Fitting a nanobody to the Pseudomonas aeruginosa protein PA14_50900

How does a binder cover aromatic rings while satisfying the charged and polar groups among them? That is the problem at this site on the UPF0225 protein PA14_50900, where helices, strands and loops bring tryptophan, tyrosine and phenylalanine close to arginine, histidine and glutamate. All structures and binding outcomes here come from computation, not measurement.

Target sequence: MTQPTCPCGSGDPLDDCCGRYHQGHPAPTAEALMRSRYSAYALGLVDYLRDTTLPAQQAGLDLDGIRAWSHGSTWLGLEVENHEVLGGQPEHARVTFVARWHDAEGEHAHRECSGFVQRNGRWYFLDPTVALKLGRNDPCPCGAGGKLKKCCGPWIT

Starting nanobody (VHH): QLQLVESGGGLVQAGGSMRLSCAASRNIEGLILGWHRQAPGKQRELVAKISGTTPDYADSVKGRFTISRDNTKNTVYLQMNSLKVEDTAVYYCAAISVSAAGKYWGQGTQVTVSS

Modelled complex:
């Protein structure tokens, strides 16, 4: 039996690609996490999307909305254009990609640059749409102890 | 969560112009922004969207409507010219982040075009 190809567009079977991360292996890079989140959208794995978002932001996610979008769209492809490790403590990275999908309103293509932070051996997505009630000098919600403005702030404020 | 509030709707005569505004509660840079509309008894339809600096329009409004954004004011606009009775609808502002799997909608503003 041929294993299904991973939705992320790697050309590898799902089980040998993003499927490992869906099953609990930490993604080794921000790019791997981004690809695995795209695959999760295509497969309807809403818990994975929640669990790979910065923990402090998870309670603010609209999981019903995420599920509706995942189910209402046919995901047509992903092209990762750039993956940049930014360094720092904690380590940050950004991934620039083009995602394509089809829904009731037609076909869409969108280029987006997403931010990520690594904490305790795991990469997390920094969600720009979830507001936290924090000041720029408050401790960063990533838990590393630095000020928000000098840590995750550029991505979540 | 991201909040979107439309304004600028109302009654206008056919052939007239109207500008809709949508104020966002936080930074909209990097988001796909759009305007949708829903006429009575019809499905909601995309009117215009802007991704980065690139707009895209429904065929029914090309040449008449212009979408724009002002990131310093966290606001997206829809300039509507040469309005027709068939443009009558509730107009909704939308914001989208693919990475977040998030679609956010305003409450809508009524646009009524009288003959």
């Amino acid at each position: 039996m041929t294993q299904p190809t991973c939705p992320c567009g790697s050309g590898d079977p799902l089980d040998d690609c993003c499927g490992r991360y869906h099953q609990g292996h930490p993604a080794p890079t921000a790019e791997a996490l981004m690809r695995s989140r795209y695959s999760a959208y295509a497969l309807g794995l809403v818990d994975y999307l929640r669990d790979t978002t910065l923990p402090a932001q998870q309670a603010g996610l609209d999981l019903d909305g995420i599920r509706a979008w995942s189910h209402g769209s046919t995901w047509l492809g992903l092209e990762v254009e750039n993956h940049e490790v930014l360094g720092g403590q904690p380590e940050h990275a950004r991934v620039t990609f083009v995602a394509r999908w089809h829904d009731a309103e037609g076909e869409h293509a969108h280029r987006e640059c997403s931010g990520f932070v690594q904490r305790n051996g795991r990469w997390y997505f920094l969600d720009p749409t979830v507001a936290l009630k924090l000041g720029r000098n408050d401790p960063c919600p990533c838990g590393a102890g630095g000020k928000l403005k000098k840590c995750c702030g550029p991505w979540i404020t | 969560q991201l909040q979107l509030v439309e304004s600028g709707g109302g009654l206008v005569q056919a052939g007239g112009s109207m500008r809709l505004s949508c104020a966002a509660s936080r930074n909209i840079e990097g988001l796909i922004l759009g305007w949708h509309r829903q006429a009575p008894g019809k499905q909601r339809e995309l009117v215009a969207k802007i991704s980065g600096t690139t707009p895209d329009y429904a065929d029914s409004v090309k040449g008449r409507f212009t979408i724009s954004r002002d990131n310093t004011k966290n606001t997206v606009y829809l300039q509507m010219n040469s309005l027709k009775v068939e443009d009558t609808a509730v107009y909704y502002c939308a914001a989208i982040s693919v990475s977040a799997a998030g679609k956010y909608w305003g409450q809508g503003t009524q646009v009524t075009v009288s003959s």

Numbering runs sequentially along each chain and follows no antibody scheme. The binder's CDR3 loop lies against target Tyr41, Trp69, Glu112 and Phe125, while CDR1 reaches target His110 and the loop around Thr129. Mutations are always in the binder. Each variant is built on and compared with the reference, the best design so far, initially the starting nanobody.

With Ala100 to Ile, the interface is predicted to become weaker. Alanine rests against target Phe125, whereas the isoleucine variant cannot be placed reliably. A branched side chain may be too bulky here. The reference stands.

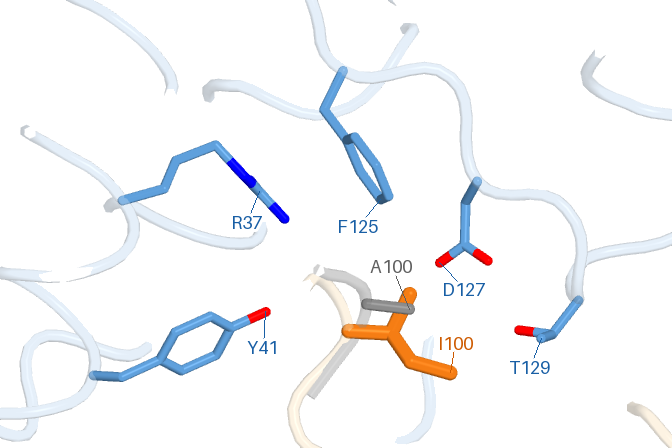
Ala100 to Ile near target Tyr41, Phe125 and Asp127, with the old side chain gray, the new one orange and target residues blue. Throughout, dashed lines are the polar contacts of just the one model drawn; the text follows the consensus of the predictions, so the two can differ.

Given Ser99 to Met, binding is expected to be about the same. Serine's hydroxyl hydrogen-bonds to target Glu112 and Ser114. Methionine gives up those bonds but adds packing against target Met34, Arg37, Tyr38 and Phe97, apparently an even trade. Like any tie, this leaves the reference in place.

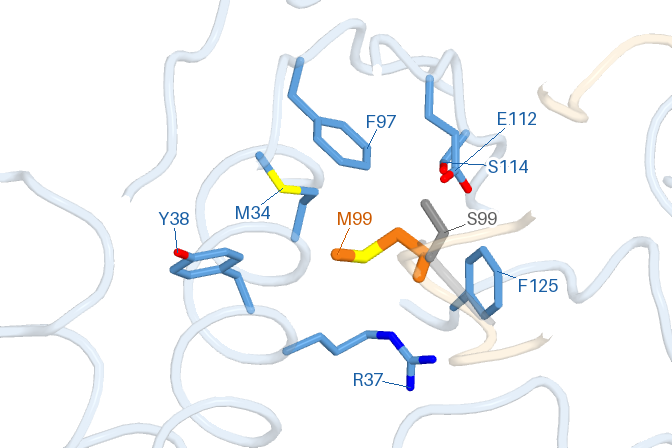
Ser99 to Met among target Met34, Phe97, Glu112 and Ser114.

For Arg26 to Gln with Lys103 to His, predicted affinity stays near that of the reference. Glutamine, like arginine, bonds to the target backbone around Pro128. Histidine loses lysine's salt bridge to target Asp103 but stays against target Trp69 and adds a hydrogen bond to it. Neither positive charge seems essential.

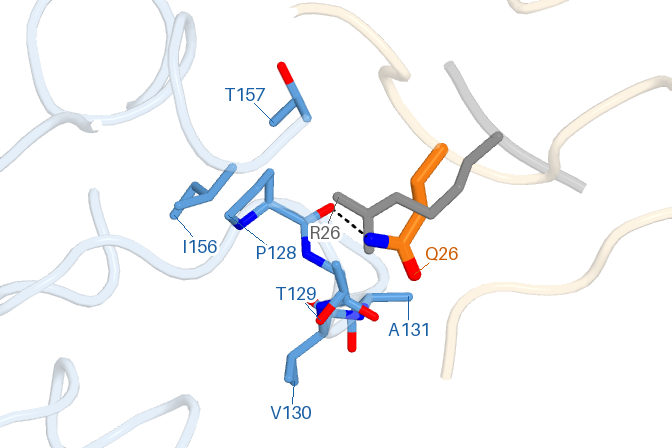
Arg26 to Gln beside target Pro128, Thr129, Val130 and Ala131.

Changing Ala101 to Ser keeps the modelled grip about as it was. Serine still meets target Tyr41 and Ile66, though packing with target Trp69 and a backbone bond to Tyr41 disappear. New CDR1 contacts may compensate.

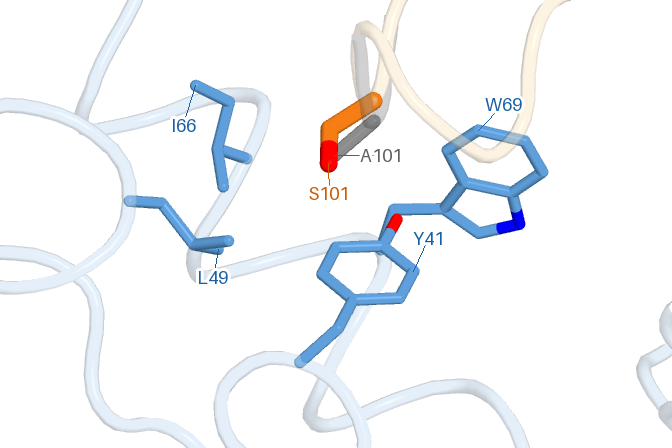
Ala101 to Ser with target Tyr41, Ile66 and Trp69.

Under Ser97 to Thr, the predicted interface is neither stronger nor weaker. Both side chains offer a hydroxyl to target Glu112, and preserving that hydrogen bond plausibly explains the tie.

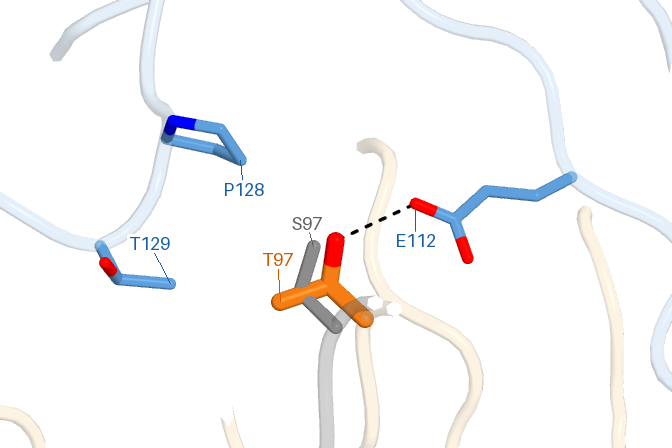
Ser97 to Thr near target Glu112, Pro128 and Thr129.

Given Ala101 to Gly and Gly102 to Gln, binding is expected to improve. Position 101 now only grazes target Tyr41, Ile66 and Trp69, while position 102, previously almost free of contacts, lies against target Thr129. Elsewhere, binder Arg44 gains a salt bridge to target Glu105. The gains seem to outweigh the lost packing, though neither mutation can be credited alone. Both enter the reference.

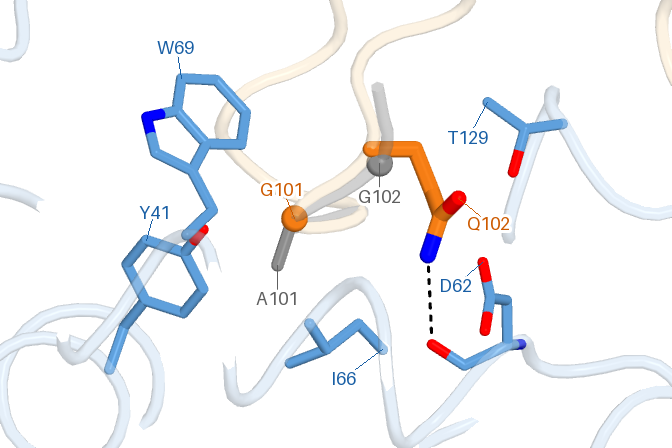
Ala101 to Gly and Gly102 to Gln with target Tyr41, Ile66, Trp69 and Thr129.

For Ile32 to Leu with Ser99 to Gly, predicted affinity rises far above that of the reference. Leucine keeps isoleucine's contact with target His110, adds a backbone bond to it and reaches target Trp101. Glycine sheds serine's side-chain contacts but retains backbone bonds to target Arg37 and Glu112. Better CDR1 packing, an easier CDR3 fit, or both could be responsible. This variant becomes the reference.

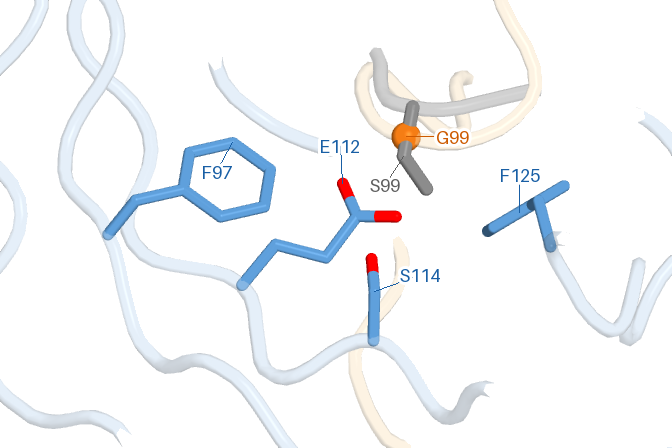
Ser99 to Gly among target Phe97, Glu112, Ser114 and Phe125.

Changing Leu32 to Asn and Val98 to His greatly loosens the modelled grip. Both original side chains touch target Trp101, and neither replacement does. Histidine instead sits among target Tyr38, Tyr41, Trp75 and Phe97, where burying a polar ring may cost more than the packing repays. Neither mutation is kept.

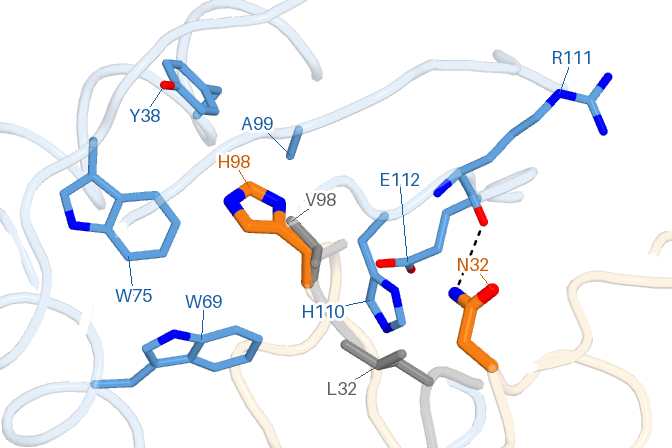
Val98 to His and Leu32 to Asn with target Tyr38, Trp75, His110 and Arg111.

Under Arg26 to Trp and Gly30 to Asn, the predicted interface is about as strong as before. Tryptophan spreads over target Pro128, Ala131, Ile156 and Thr157, and asparagine reaches target Cys113. However, arginine's bond to the target Ile156 backbone goes, as does the bond between binder Leu2 and target Thr129. Added packing need not bring a net gain, and the reference stands.

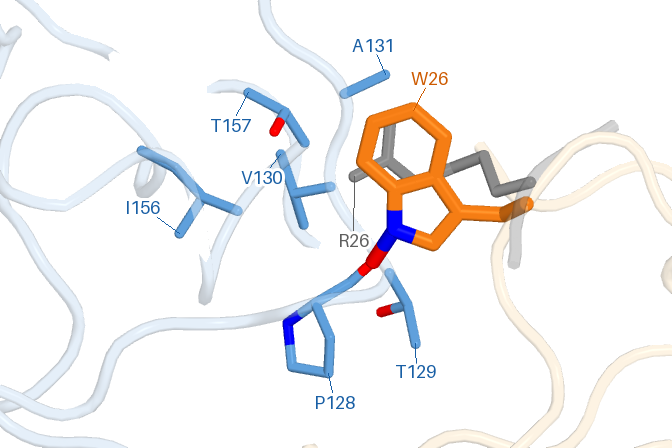
Arg26 to Trp beside target Pro128, Ala131, Ile156 and Thr157.

Given Gly101 to Leu, binding is expected to improve slightly. In the reference, glycine offers only a backbone bond to target Tyr41. Leucine nestles against target Tyr41, Ile66, Trp69, Ser70 and Trp75, and covering this largely nonpolar patch probably supplies the small benefit. Leu101 is carried forward.

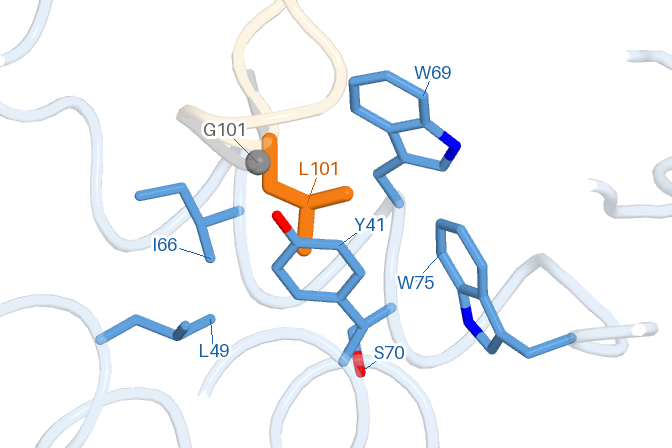
Gly101 to Leu among target Tyr41, Ile66, Trp69, Ser70 and Trp75.

For Val98 to Tyr with Gly99 to Ile, predicted affinity falls far below that of the reference. The original pair holds its backbone against target Arg37, Tyr41 and Glu112, but the variant has no dependable bound structure. Crowding is a reasonable guess, with the blame impossible to divide. Both mutations are dropped.

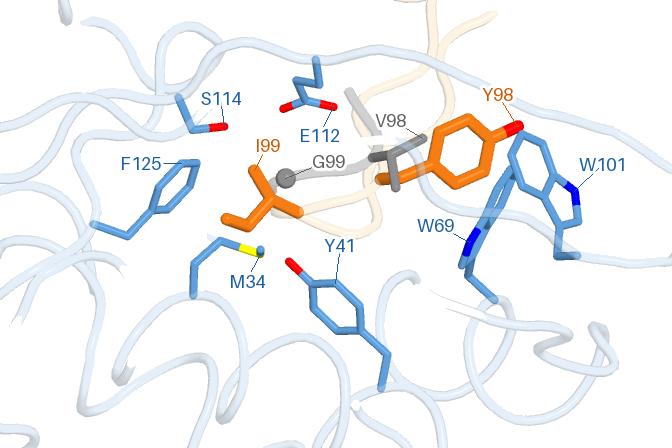
Val98 to Tyr and Gly99 to Ile with target Tyr41, Trp69, Trp101 and Glu112.

Changing Ile96 to Val and Val98 to Ile leaves the modelled grip much the same. Position 96 still touches target Trp69. Ile98 preserves the backbone bonds and extends to target Trp75 and Phe97, suggesting room for modest aliphatic growth. The reference is unchanged.

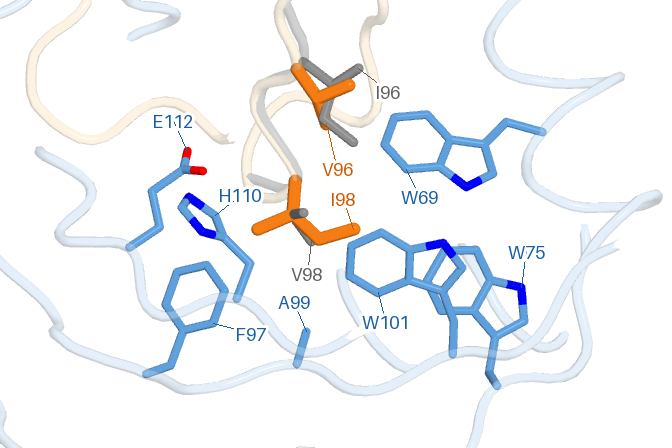
Ile96 to Val and Val98 to Ile near target Trp69, Trp75, Phe97 and Trp101.

With Leu101 to Tyr, the interface is predicted to become neither stronger nor weaker. Tyrosine keeps target Tyr41 and Trp75, exchanges target Ile66, Trp69 and Ser70 for Arg37 and Leu49, and bonds to the backbone of target Tyr38. The patch seems to accept either large side chain, and leucine stays.

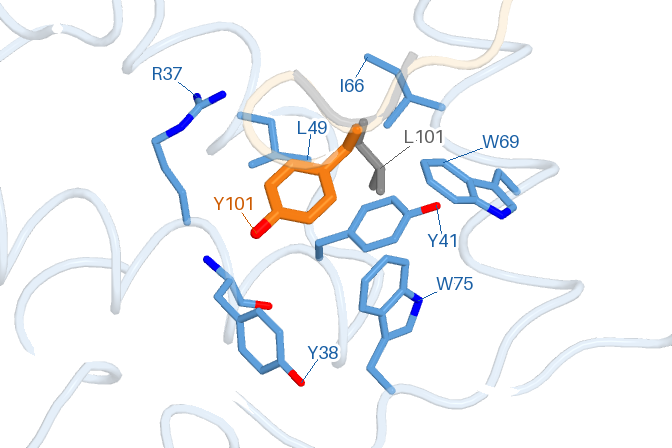
Leu101 to Tyr among target Arg37, Tyr38, Tyr41, Leu49 and Trp75.

Given Leu32 to Tyr, expected binding is essentially unaltered. Tyrosine maintains leucine's packing with target Trp101 and His110 and adds a hydrogen bond to target His108. Binder Gln102 meanwhile loses its bonds to target Asp127 and Thr129, perhaps cancelling the gain. The reference keeps Leu32.

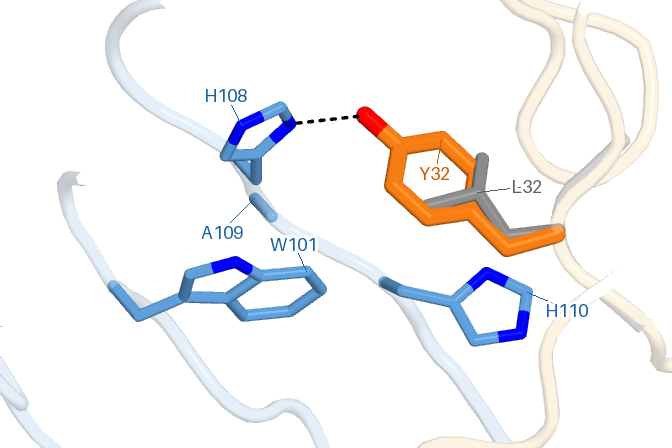
Leu32 to Tyr beside target Trp101, His108 and His110.

For Leu32 to Phe with Gly99 to Ala, predicted affinity drops far below that of the reference. Phenylalanine holds target His110 but loses Trp101. Alanine keeps the backbone bonds and brings a methyl against target Phe97 and Phe125, while binder Gln1, Leu2 and Arg26 lose hydrogen bonds. Either mutation might shift how the nanobody sits, and neither is kept.

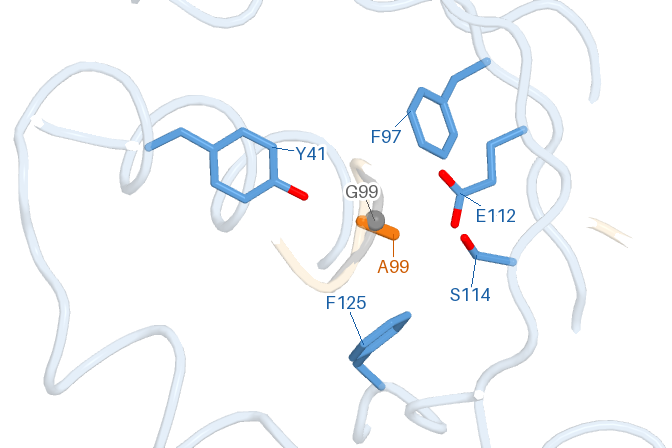
Gly99 to Ala with target Phe97, Glu112 and Phe125.

Changing Arg26 to Val and Leu32 to Gln loosens the modelled grip sharply. Valine's side chain cannot reproduce arginine's bonds to the backbone of target Pro128 and Ile156. Glutamine bonds to target His110 but leaves Trp101. Both losses may contribute, and the reference stands.

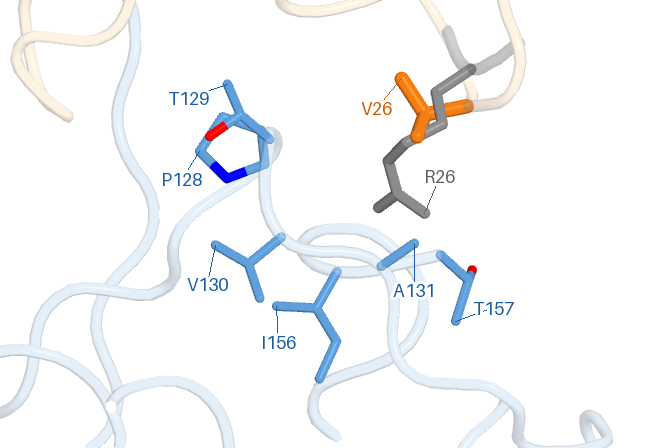
Arg26 to Val near target Pro128, Ala131 and Ile156.

Under Val98 to Arg, the predicted interface becomes far weaker. Valine sits among target Trp69, Trp101 and His110, whereas arginine yields no trustworthy placement. This single mutation suggests that the aromatic pocket cannot accommodate so long and charged a side chain. Valine stays.

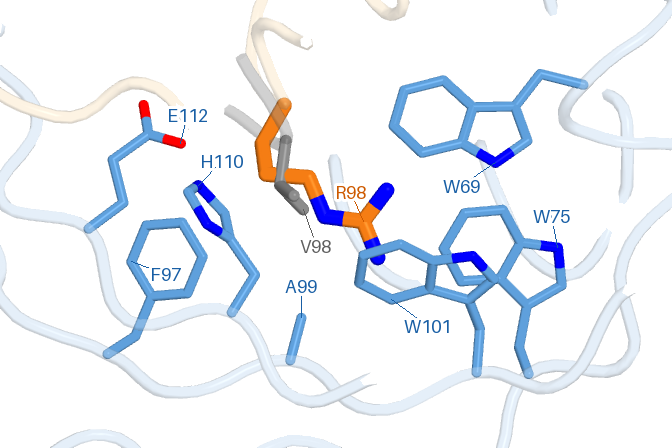
Val98 to Arg among target Trp69, Trp101, His110 and Glu112.

Given Tyr104 to Ser, binding is expected to remain about the same. Tyrosine touches and hydrogen-bonds to target Thr129, while serine finds no lasting partner. That contact appears dispensable, although a new bond from binder Arg26 to the target Val130 backbone may compensate. The mutation is not adopted.

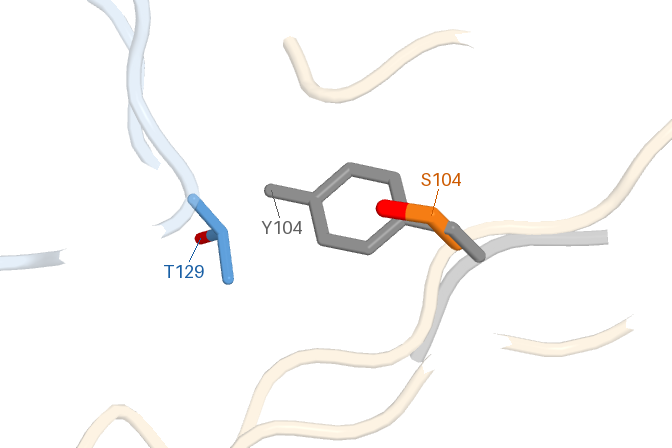
Tyr104 to Ser beside target Thr129.

For Ser97 to Glu with Gly99 to Ala, predicted affinity is lower than that of the reference. A hydroxyl bonded to target Glu112 gives way to a negative charge close to it, which is probably repulsive. Alanine again meets target Phe97 and Phe125 and may share responsibility. Both mutations are dropped.

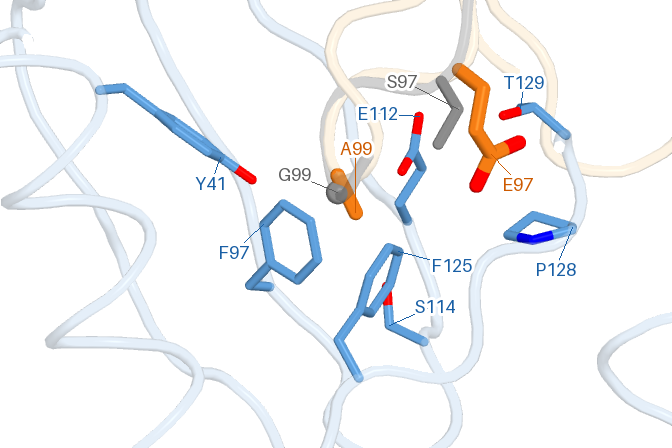
Ser97 to Glu and Gly99 to Ala with target Phe97, Glu112, Phe125 and Thr129.

The best design overall carries Leu32, Gly99, Leu101 and Gln102, and is predicted to bind far better than the starting nanobody, with a confidently modelled interface.

Final sequence: QLQLVESGGGLVQAGGSMRLSCAASRNIEGLLLGWHRQAPGKQRELVAKISGTTPDYADSVKGRFTISRDNTKNTVYLQMNSLKVEDTAVYYCAAISVGALQKYWGQGTQVTVSS

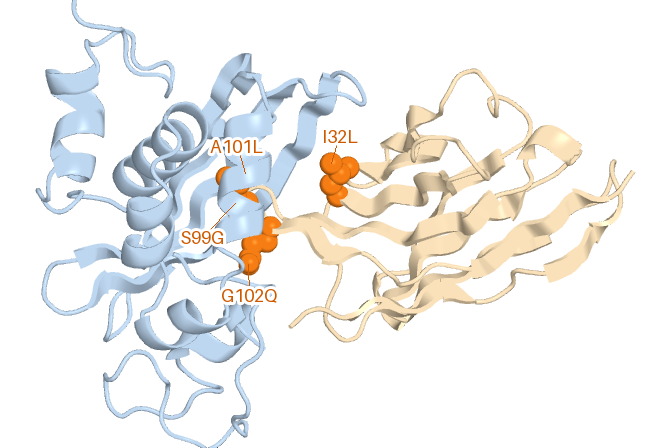
The whole final complex, with the target pale blue, the binder pale orange and side chains that differ from the start as orange spheres.

The predictions favor a compact CDR3 tip whose backbone, at binder positions 98 and 99, bonds to target Arg37, Tyr41 and Glu112. That means Ser or Thr at 97, Val or Ile at 98 among the target's aromatic rings, and a small Ala at 100. Gly is the best-supported choice at 99, though its effect is never isolated and Met ties with Ser there. Leu or Tyr at 101 adds a little by covering target Tyr41 and Trp75. Gln102, introduced as part of a pair, bonds to target Asp62, Asp127 and Thr129 in the final model.

In CDR1, the predictions favor a residue at 32 that spans target Trp101 and His110, as Leu and Tyr do, and a hydrogen-bond donor at 26, such as Arg, Gln or Trp, facing the target backbone near Pro128. Binder positions 103 and 104 appear more forgiving. The predictions argue against Arg at 98 and Ile at 100. Less certainly, because the evidence comes from paired mutations, they also discourage Glu at 97, His or Tyr at 98, Ala or Ile in place of Gly99, Val at 26, and Asn, Gln or Phe at 32.